# Mutating an antibody Fv against bacterial ribonuclease P protein

Target, the protein component of bacterial ribonuclease P: MKGFRLEKRRILGGRNEFNEIFNHGRRVSSKHFLLLTQKAEESKFAFTVSRKIGGAVRRNFAKRRLREILRLNQERLPEKIHIILQAKPGFERTNFELLSEEFVVLLKKIKPIN

Starting Fv: VH: QVQLQESGPGLVKPSETLSLTCTVSGGSISSSGYSWGWIRQPPGKGLEWIGSITSSGRTNYNPSLKSRVTISVDTSKNQFSLKMNSMTAADTAVYYCARGVYEVPSDFSGSFSLSLEYWGQGTLVTVSS VL: QSALTQPPSVSGAPGQRVAISCTGSSANDWDDYAVHWYQQLPRTAPKLLIYGDNKRASGVPDRFSGSQSGTSASLVITGLQPEDEADYFCQSDEDDFTHPVFGTGTKVTVL

Co-folded model of the target and the binder:
Amino acid sequence: MKGFRLEKRRILGGRNEFNEIFNHGRRVSSKHFLLLTQKAEESKFAFTVSRKIGGAVRRNFAKRRLREILRLNQERLPEKIHIILQAKPGFERTNFELLSEEFVVLLKKIKPIN
Amino acid sequence: QVQLQESGPGLVKPSETLSLTCTVSGGSISSSGYSWGWIRQPPGKGLEWIGSITSSGRTNYNPSLKSRVTISVDTSKNQFSLKMNSMTAADTAVYYCARGVYEVPSDFSGSFSLSLEYWGQGTLVTVSS
Amino acid sequence: QSALTQPPSVSGAPGQRVAISCTGSSANDWDDYAVHWYQQLPRTAPKLLIYGDNKRASGVPDRFSGSQSGTSASLVITGLQPEDEADYFCQSDEDDFTHPVFGTGTKVTVL
């Protein structure tokens, strides 16, 4: 399967957008992920990585894996949603298939925000 | 410029309930993107988080105080309030209200934390029999 | 609630440099969060000084700077002045940013 790149306009980036989701959004977590979601006018995503994962090279690799996991599961996401997805410590040492399975389970905790 | 002002009694008897109100001016409490918090400071001591509320009513409480604390918001009056039950001498402190906003770490790595941008002047609450 | 550890006091002569450290328990994830700093002048409310590890709040002179090294956060005051005599508190978060955690506070004395 070829991975789909997230388009630039789908990247959550404004301070106000972050604060909306932190103050009003749904928060769910698992061993390797923290997920914040909020109903929105269009889909936008942001990715963060725990500092404990390591230096810039290791964090950039983890961030790329995080984006890949979200991209491959886009069809499981509600439409018109803002998402912040964080990789927690241990993510970098965990098998990709296990992370993907964990992420699918995590998504089941999200109520539709439509 | 947003300003916050605490109001309420300065003296509370043991076992009674503290009730404080924070009035917001120069801005709207209904504005999205902010948390409205309560912090206290015993005389000569450090700062302790009590809890917060958003304009939609979502609360976040210090676990050690949660059983005694209720924070509420009244957007029509541009106010938010603190009630704390079962006051004791250990609860004597200056009580502050504040407006918070989440801020990103400098390297955009890790997680956001709540920054307390504006503080009220504080009100001393003494618990005395 | 865990407190972040700060030295109880630091001192310096006018024009000198002082630094205040801020560290938390290795058992929690305080260092994954942005660190903020507050100045509290005598008998006044705290005032936001530094946010997001190293950004100065509006009106704060550039002699105040903050940093985070992964094991500790630091507030540095260069060119120390008499009006800098105050208490300084760091603040971070814990447990998936569920609530703020304050430092124990540092009294800065200007000699």

The site combines a helical stretch of the target (R15 to H24), a strand surface (including L34, L36, T48 and Q86) and a basic patch around R51 and K52. Antibody residues are marked HC (heavy chain) or LC (light chain), unmarked residues are the target's, and numbering runs sequentially along each chain.

All structures and binding effects here are computed, and none is measured. Each step mutates the parent, meaning the best design so far.

## Step 1: LC D96E

With LC D96E, in CDR-L3, expected binding is essentially unchanged. The aspartate rests against L34, whereas the longer glutamate hydrogen-bonds to S29 and forms a salt bridge with K88. Neighboring LC F97 loses touch with F22, which may cancel the gain. The aspartate stays.

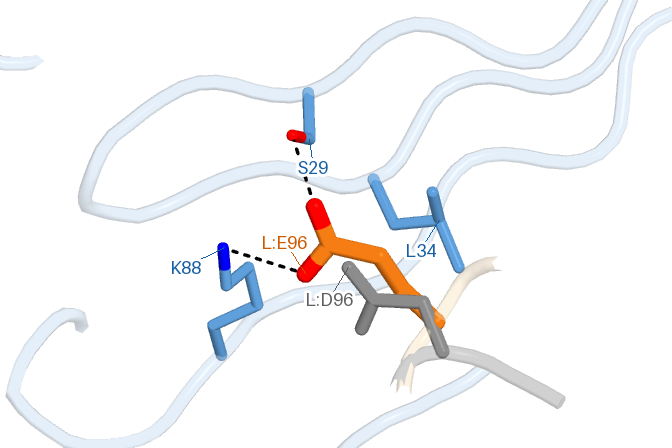
LC D96E near S29, L34 and K88, with the old side chain gray, the new one orange and target residues blue. The close-ups each come from a single predicted structure, whose polar contacts are dashed; some don't hold up in repeat predictions, and the text doesn't count them.

## Step 2: HC V104I

HC V104I is expected to bind about as well as the parent. Neither side chain at this CDR-H3 position makes a lasting target contact, so the extra carbon seems to add nothing useful. Valine is kept.

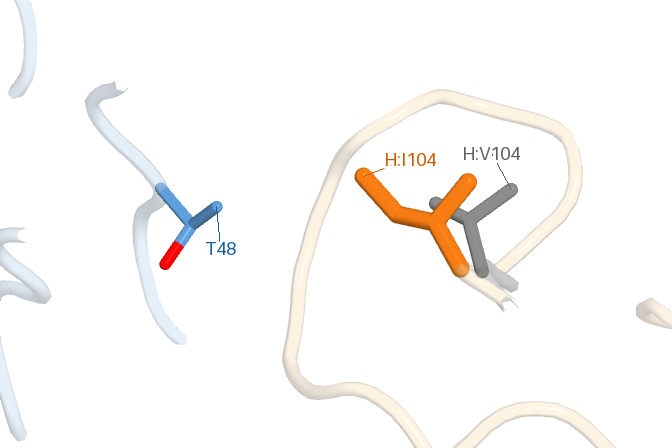
HC V104I with target T48.

## Step 3: LC F97Y

LC F97Y makes no appreciable difference to predicted binding and is not adopted. In CDR-L3, phenylalanine lies against F22, R27, L34 and L36. Tyrosine retains only F22 and L34, but keeping a ring on that hydrophobic surface appears sufficient.

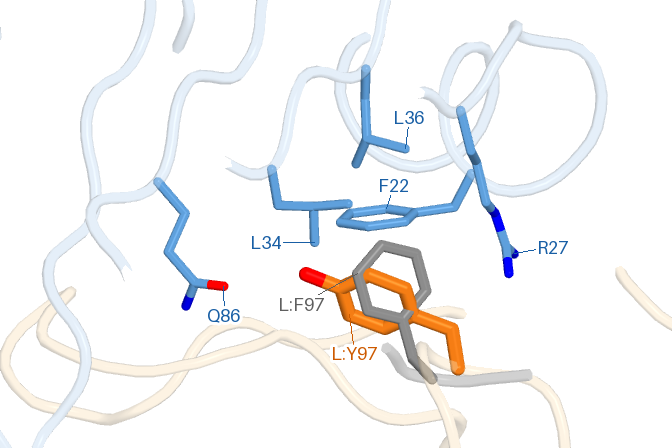
LC F97Y among F22, R27, L34, L36 and Q86.

## Step 4: LC D53S

The LC D53S variant is expected to be a weaker binder. This CDR-L2 aspartate forms a salt bridge with R51, while the short, neutral serine holds no target contact. Removing a negative charge beside the basic patch is the likely cost, though HC S109 also loses R59 and HC S111 loses Q86. The parent stands.

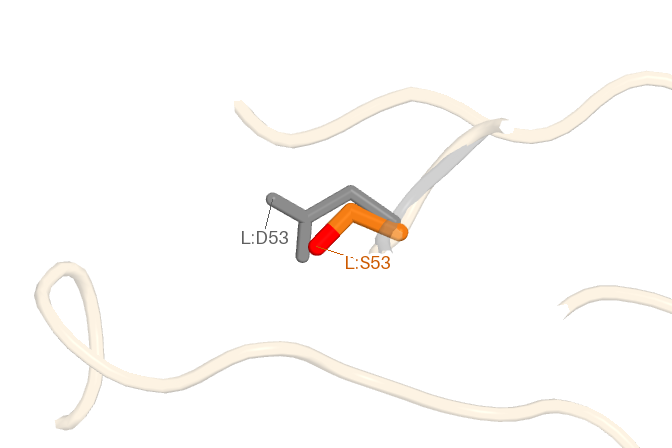
LC D53S, with the old binder overlaid on the new pose and no target residue near enough to show.

## Step 5: LC A34P

LC A34P is expected to give a stronger binder. The CDR-L1 alanine has no persistent contact, and proline only grazes R51. Elsewhere, HC R58 engages H24, and HC V104 replaces HC F112 against F18. Proline restricts the backbone and may steady the loop, but the contacts offer no clear explanation. This becomes the parent.

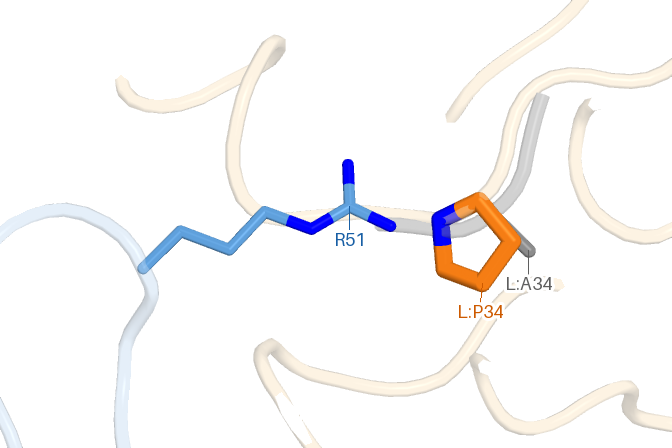
LC A34P beside R51.

## Step 6: HC T54V

Predicted binding holds level with HC T54V, in CDR-H2. Threonine sits against N23, and the similarly sized valine touches both N23 and H24, while the hydrogen bond from HC S35 to N23 disappears. The threonine hydroxyl looks dispensable, but with no gain the mutation is dropped.

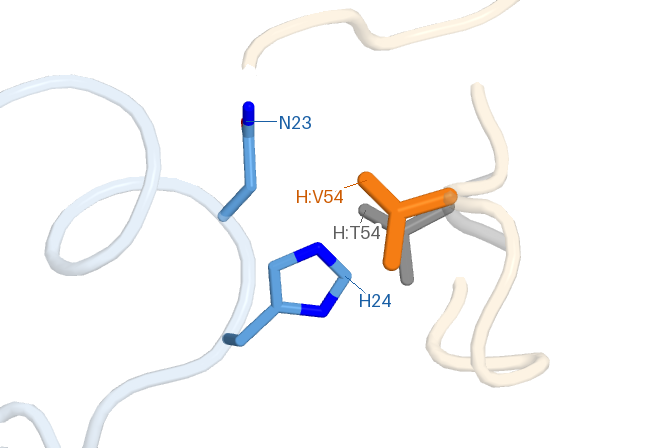
HC T54V next to N23 and H24.

## Step 7: LC F97I

A weaker binder is expected from LC F97I. Phenylalanine spans F22, R27, L34 and L36, whereas isoleucine merely brushes R27. Since tyrosine is tolerated, this position probably needs the reach and flat face of a ring, beyond simple hydrophobicity. Phenylalanine remains.

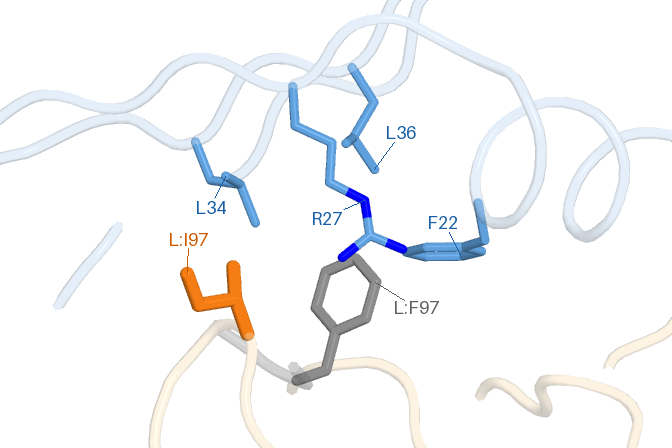
LC F97I with F22, R27, L34 and L36.

## Step 8: HC F108L

HC F108L, in CDR-H3, is expected to make the Fv a stronger binder. Leucine preserves the phenylalanine's packing against F18 and T48, although the backbone hydrogen bond to V49 goes. Meanwhile LC D29 gains a salt bridge with K52. The smaller side chain may fit more easily and let the loops settle differently. The leucine is carried forward alongside LC A34P.

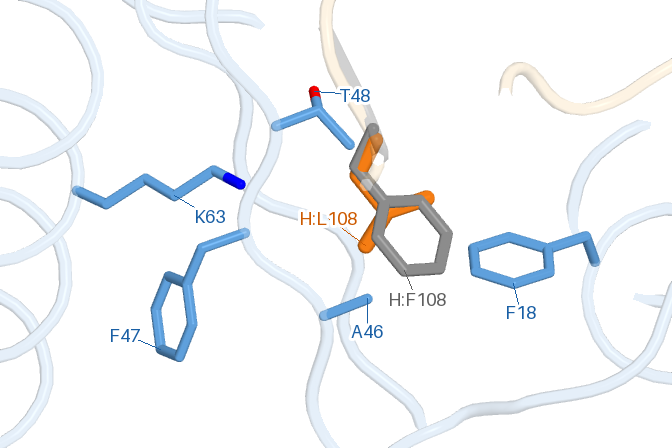
HC F108L among F18, A46, F47, T48 and K63.

## Step 9: HC F112W

With HC F112W, the design is expected to be a weaker binder. This CDR-H3 phenylalanine touches F22, and tryptophan extends to L34 and L36 as well. However, LC F97 loses F22 and LC D96 loses its backbone hydrogen bond to R27. The larger ring may crowd a surface that CDR-L3 already covers, and it is discarded.

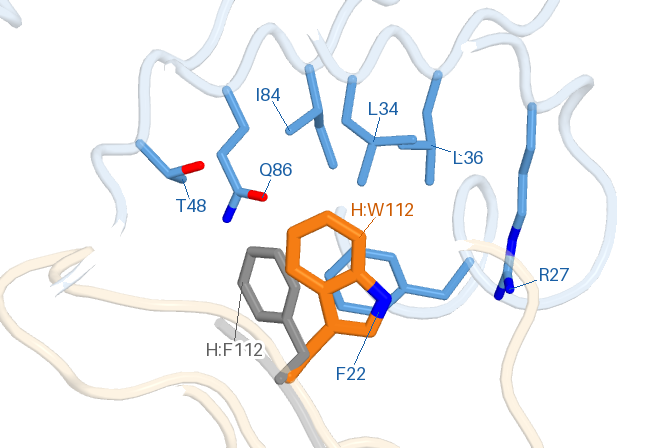
HC F112W with F22, R27, L34, L36, T48, I84 and Q86.

## Step 10: LC D96E

On the current parent, LC D96E is expected to produce a weaker binder. Here the aspartate already touches L34, pairs with K88 and hydrogen-bonds through its backbone to R27. Glutamate keeps L34 and K88 but trades R27 for S29, and LC F97 again loses F22. Unlike in step 1, there is no salt bridge to gain, which may explain the different outcome. The parent is retained.

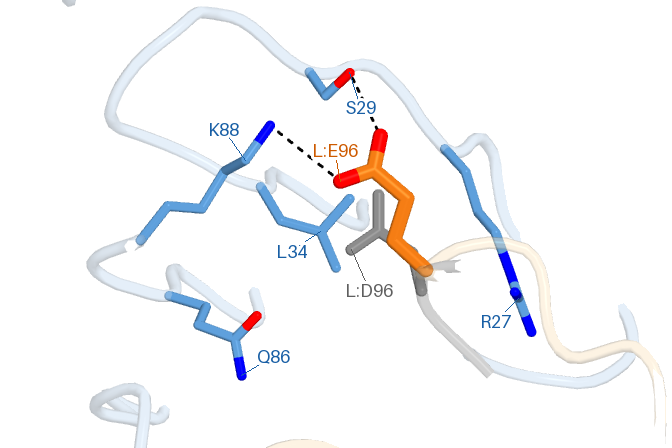
LC D96E near R27, S29, L34, Q86 and K88.

## Step 11: LC N54D

LC N54D is expected to be neither a stronger nor a weaker binder. This CDR-L2 position has no stable target contact as either residue. An extra negative charge apparently does little without a partner, even against a basic protein, and asparagine stays.

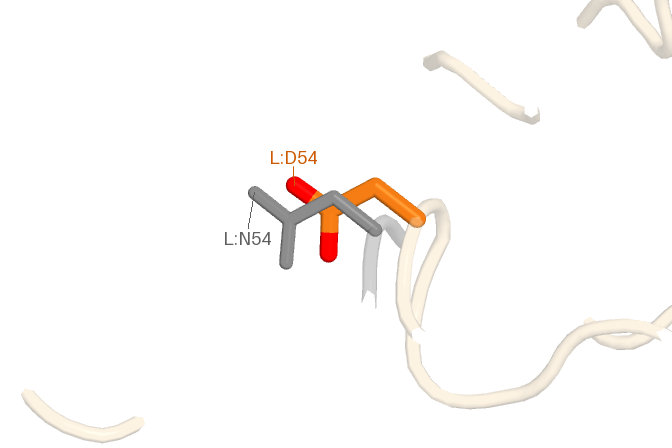
LC N54D, with no target residue close enough to draw.

## Step 12: HC T54I

HC T54I yields what is expected to be a weaker binder. Isoleucine touches N23 and H24, as threonine does in this parent, but hydrogen bonds vanish from HC S35 to N23, HC S56 to H24 and the HC S109 backbone to R51. Valine also loses the HC S35 bond without a predicted penalty, so isoleucine's extra bulk is the likelier problem. Threonine is kept.

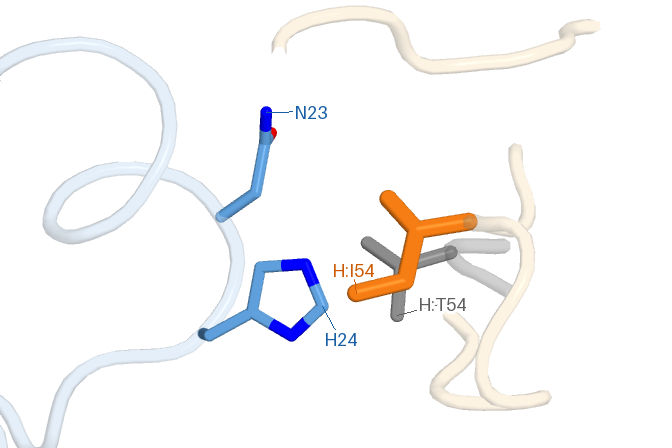
HC T54I beside N23 and H24.

## Step 13: LC D32Y

LC D32Y is expected to be a much weaker binder. The CDR-L1 aspartate hydrogen-bonds to S50 and the R51 backbone. Tyrosine still touches S50 and reaches Q86, but gives up those bonds, and LC Q68 loses its bond to R51. A bulky neutral ring seems a poor substitute for a compact carboxylate in this basic region. The mutation is rejected.

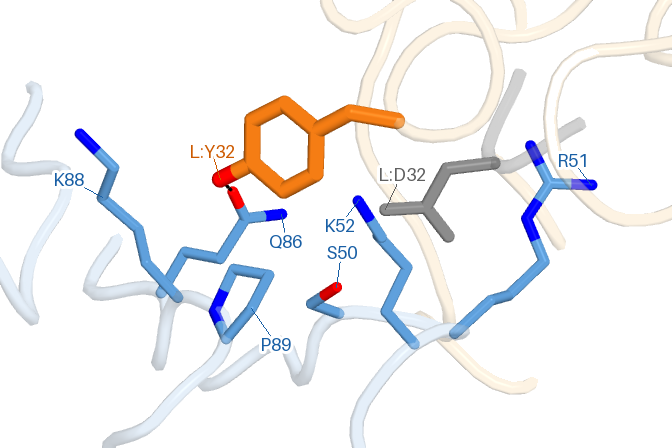
LC D32Y among S50, R51, K52, Q86, K88 and P89.

## Step 14: HC G33T

A stronger binder is expected with HC G33T, in CDR-H1. Glycine only skims N19, E20 and N23, while threonine nestles against N16 and N19 and forms a backbone hydrogen bond to N23. HC S32 also gains a backbone bond to N23, though it loses its hydrogen bond to E20 and HC S35 loses its bond to N23. Filling the space along the helix plausibly outweighs those losses. This is the new parent.

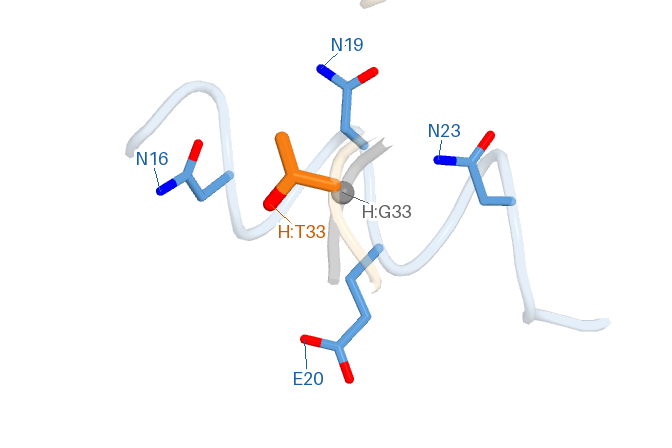
HC G33T with N16, N19, E20 and N23.

## Step 15: HC F112W

Tried on this parent, HC F112W is again expected to be a weaker binder. Phenylalanine contacts F18, F22 and T48, and tryptophan exchanges F18 for I84. LC D96 loses both L34 and its salt bridge with K88. CDR-L3 suffers in both tryptophan variants, which supports the crowding explanation. Phenylalanine stays.

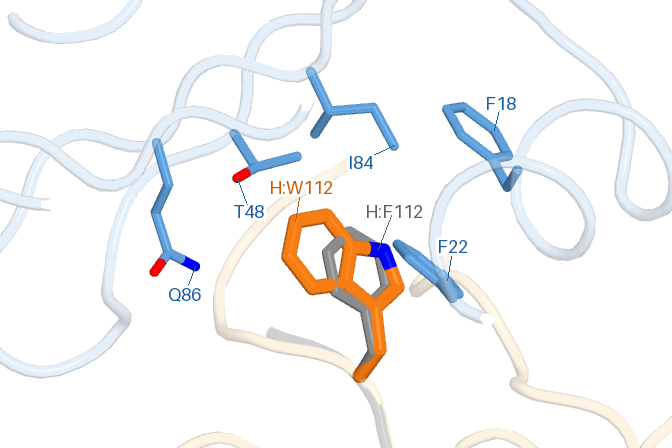
HC F112W near F18, F22, T48, I84 and Q86.

## The resulting design

The best design overall comes from step 14 and carries LC A34P, HC F108L and HC G33T. It is expected to be a far stronger binder than the starting Fv, and its interface is modelled with confidence.

Final Fv: VH: QVQLQESGPGLVKPSETLSLTCTVSGGSISSSTYSWGWIRQPPGKGLEWIGSITSSGRTNYNPSLKSRVTISVDTSKNQFSLKMNSMTAADTAVYYCARGVYEVPSDLSGSFSLSLEYWGQGTLVTVSS VL: QSALTQPPSVSGAPGQRVAISCTGSSANDWDDYPVHWYQQLPRTAPKLLIYGDNKRASGVPDRFSGSQSGTSASLVITGLQPEDEADYFCQSDEDDFTHPVFGTGTKVTVL

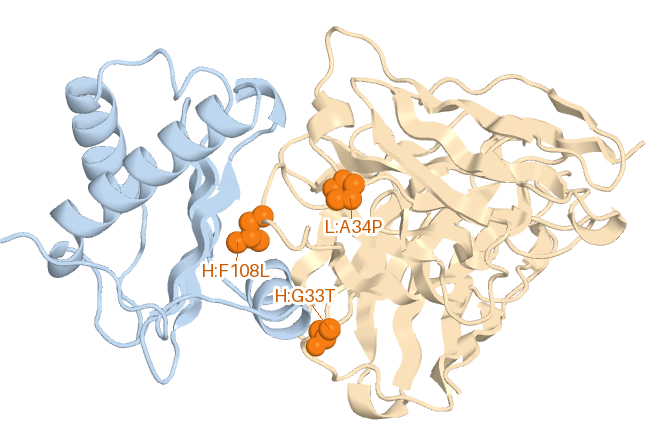
The final complex, with the target pale blue, the binder pale orange and side chains that differ from the start as orange spheres.

## What this target wants

The predictions favor well-fitted hydrophobic cover over F18, F22, L34, L36 and T48: leucine at HC 108, phenylalanine at HC 112 and an aromatic ring at LC 97. Along the helix, they favor threonine over glycine at HC 33 and a compact threonine or valine at HC 54, with HC S32, HC S56 and HC R58 supplying hydrogen bonds around N23 and H24.

Near the target's basic residues, the models favor keeping aspartate at LC 32, LC 53 and LC 96, although the LC D53 salt bridge is absent from the final model. They also prefer proline at LC 34, possibly for loop shape.

The changes they disfavor are extra bulk at HC 54, HC 112 or LC 96, loss of the LC 97 ring, removal of the LC 53 charge and, above all, tyrosine at LC 32.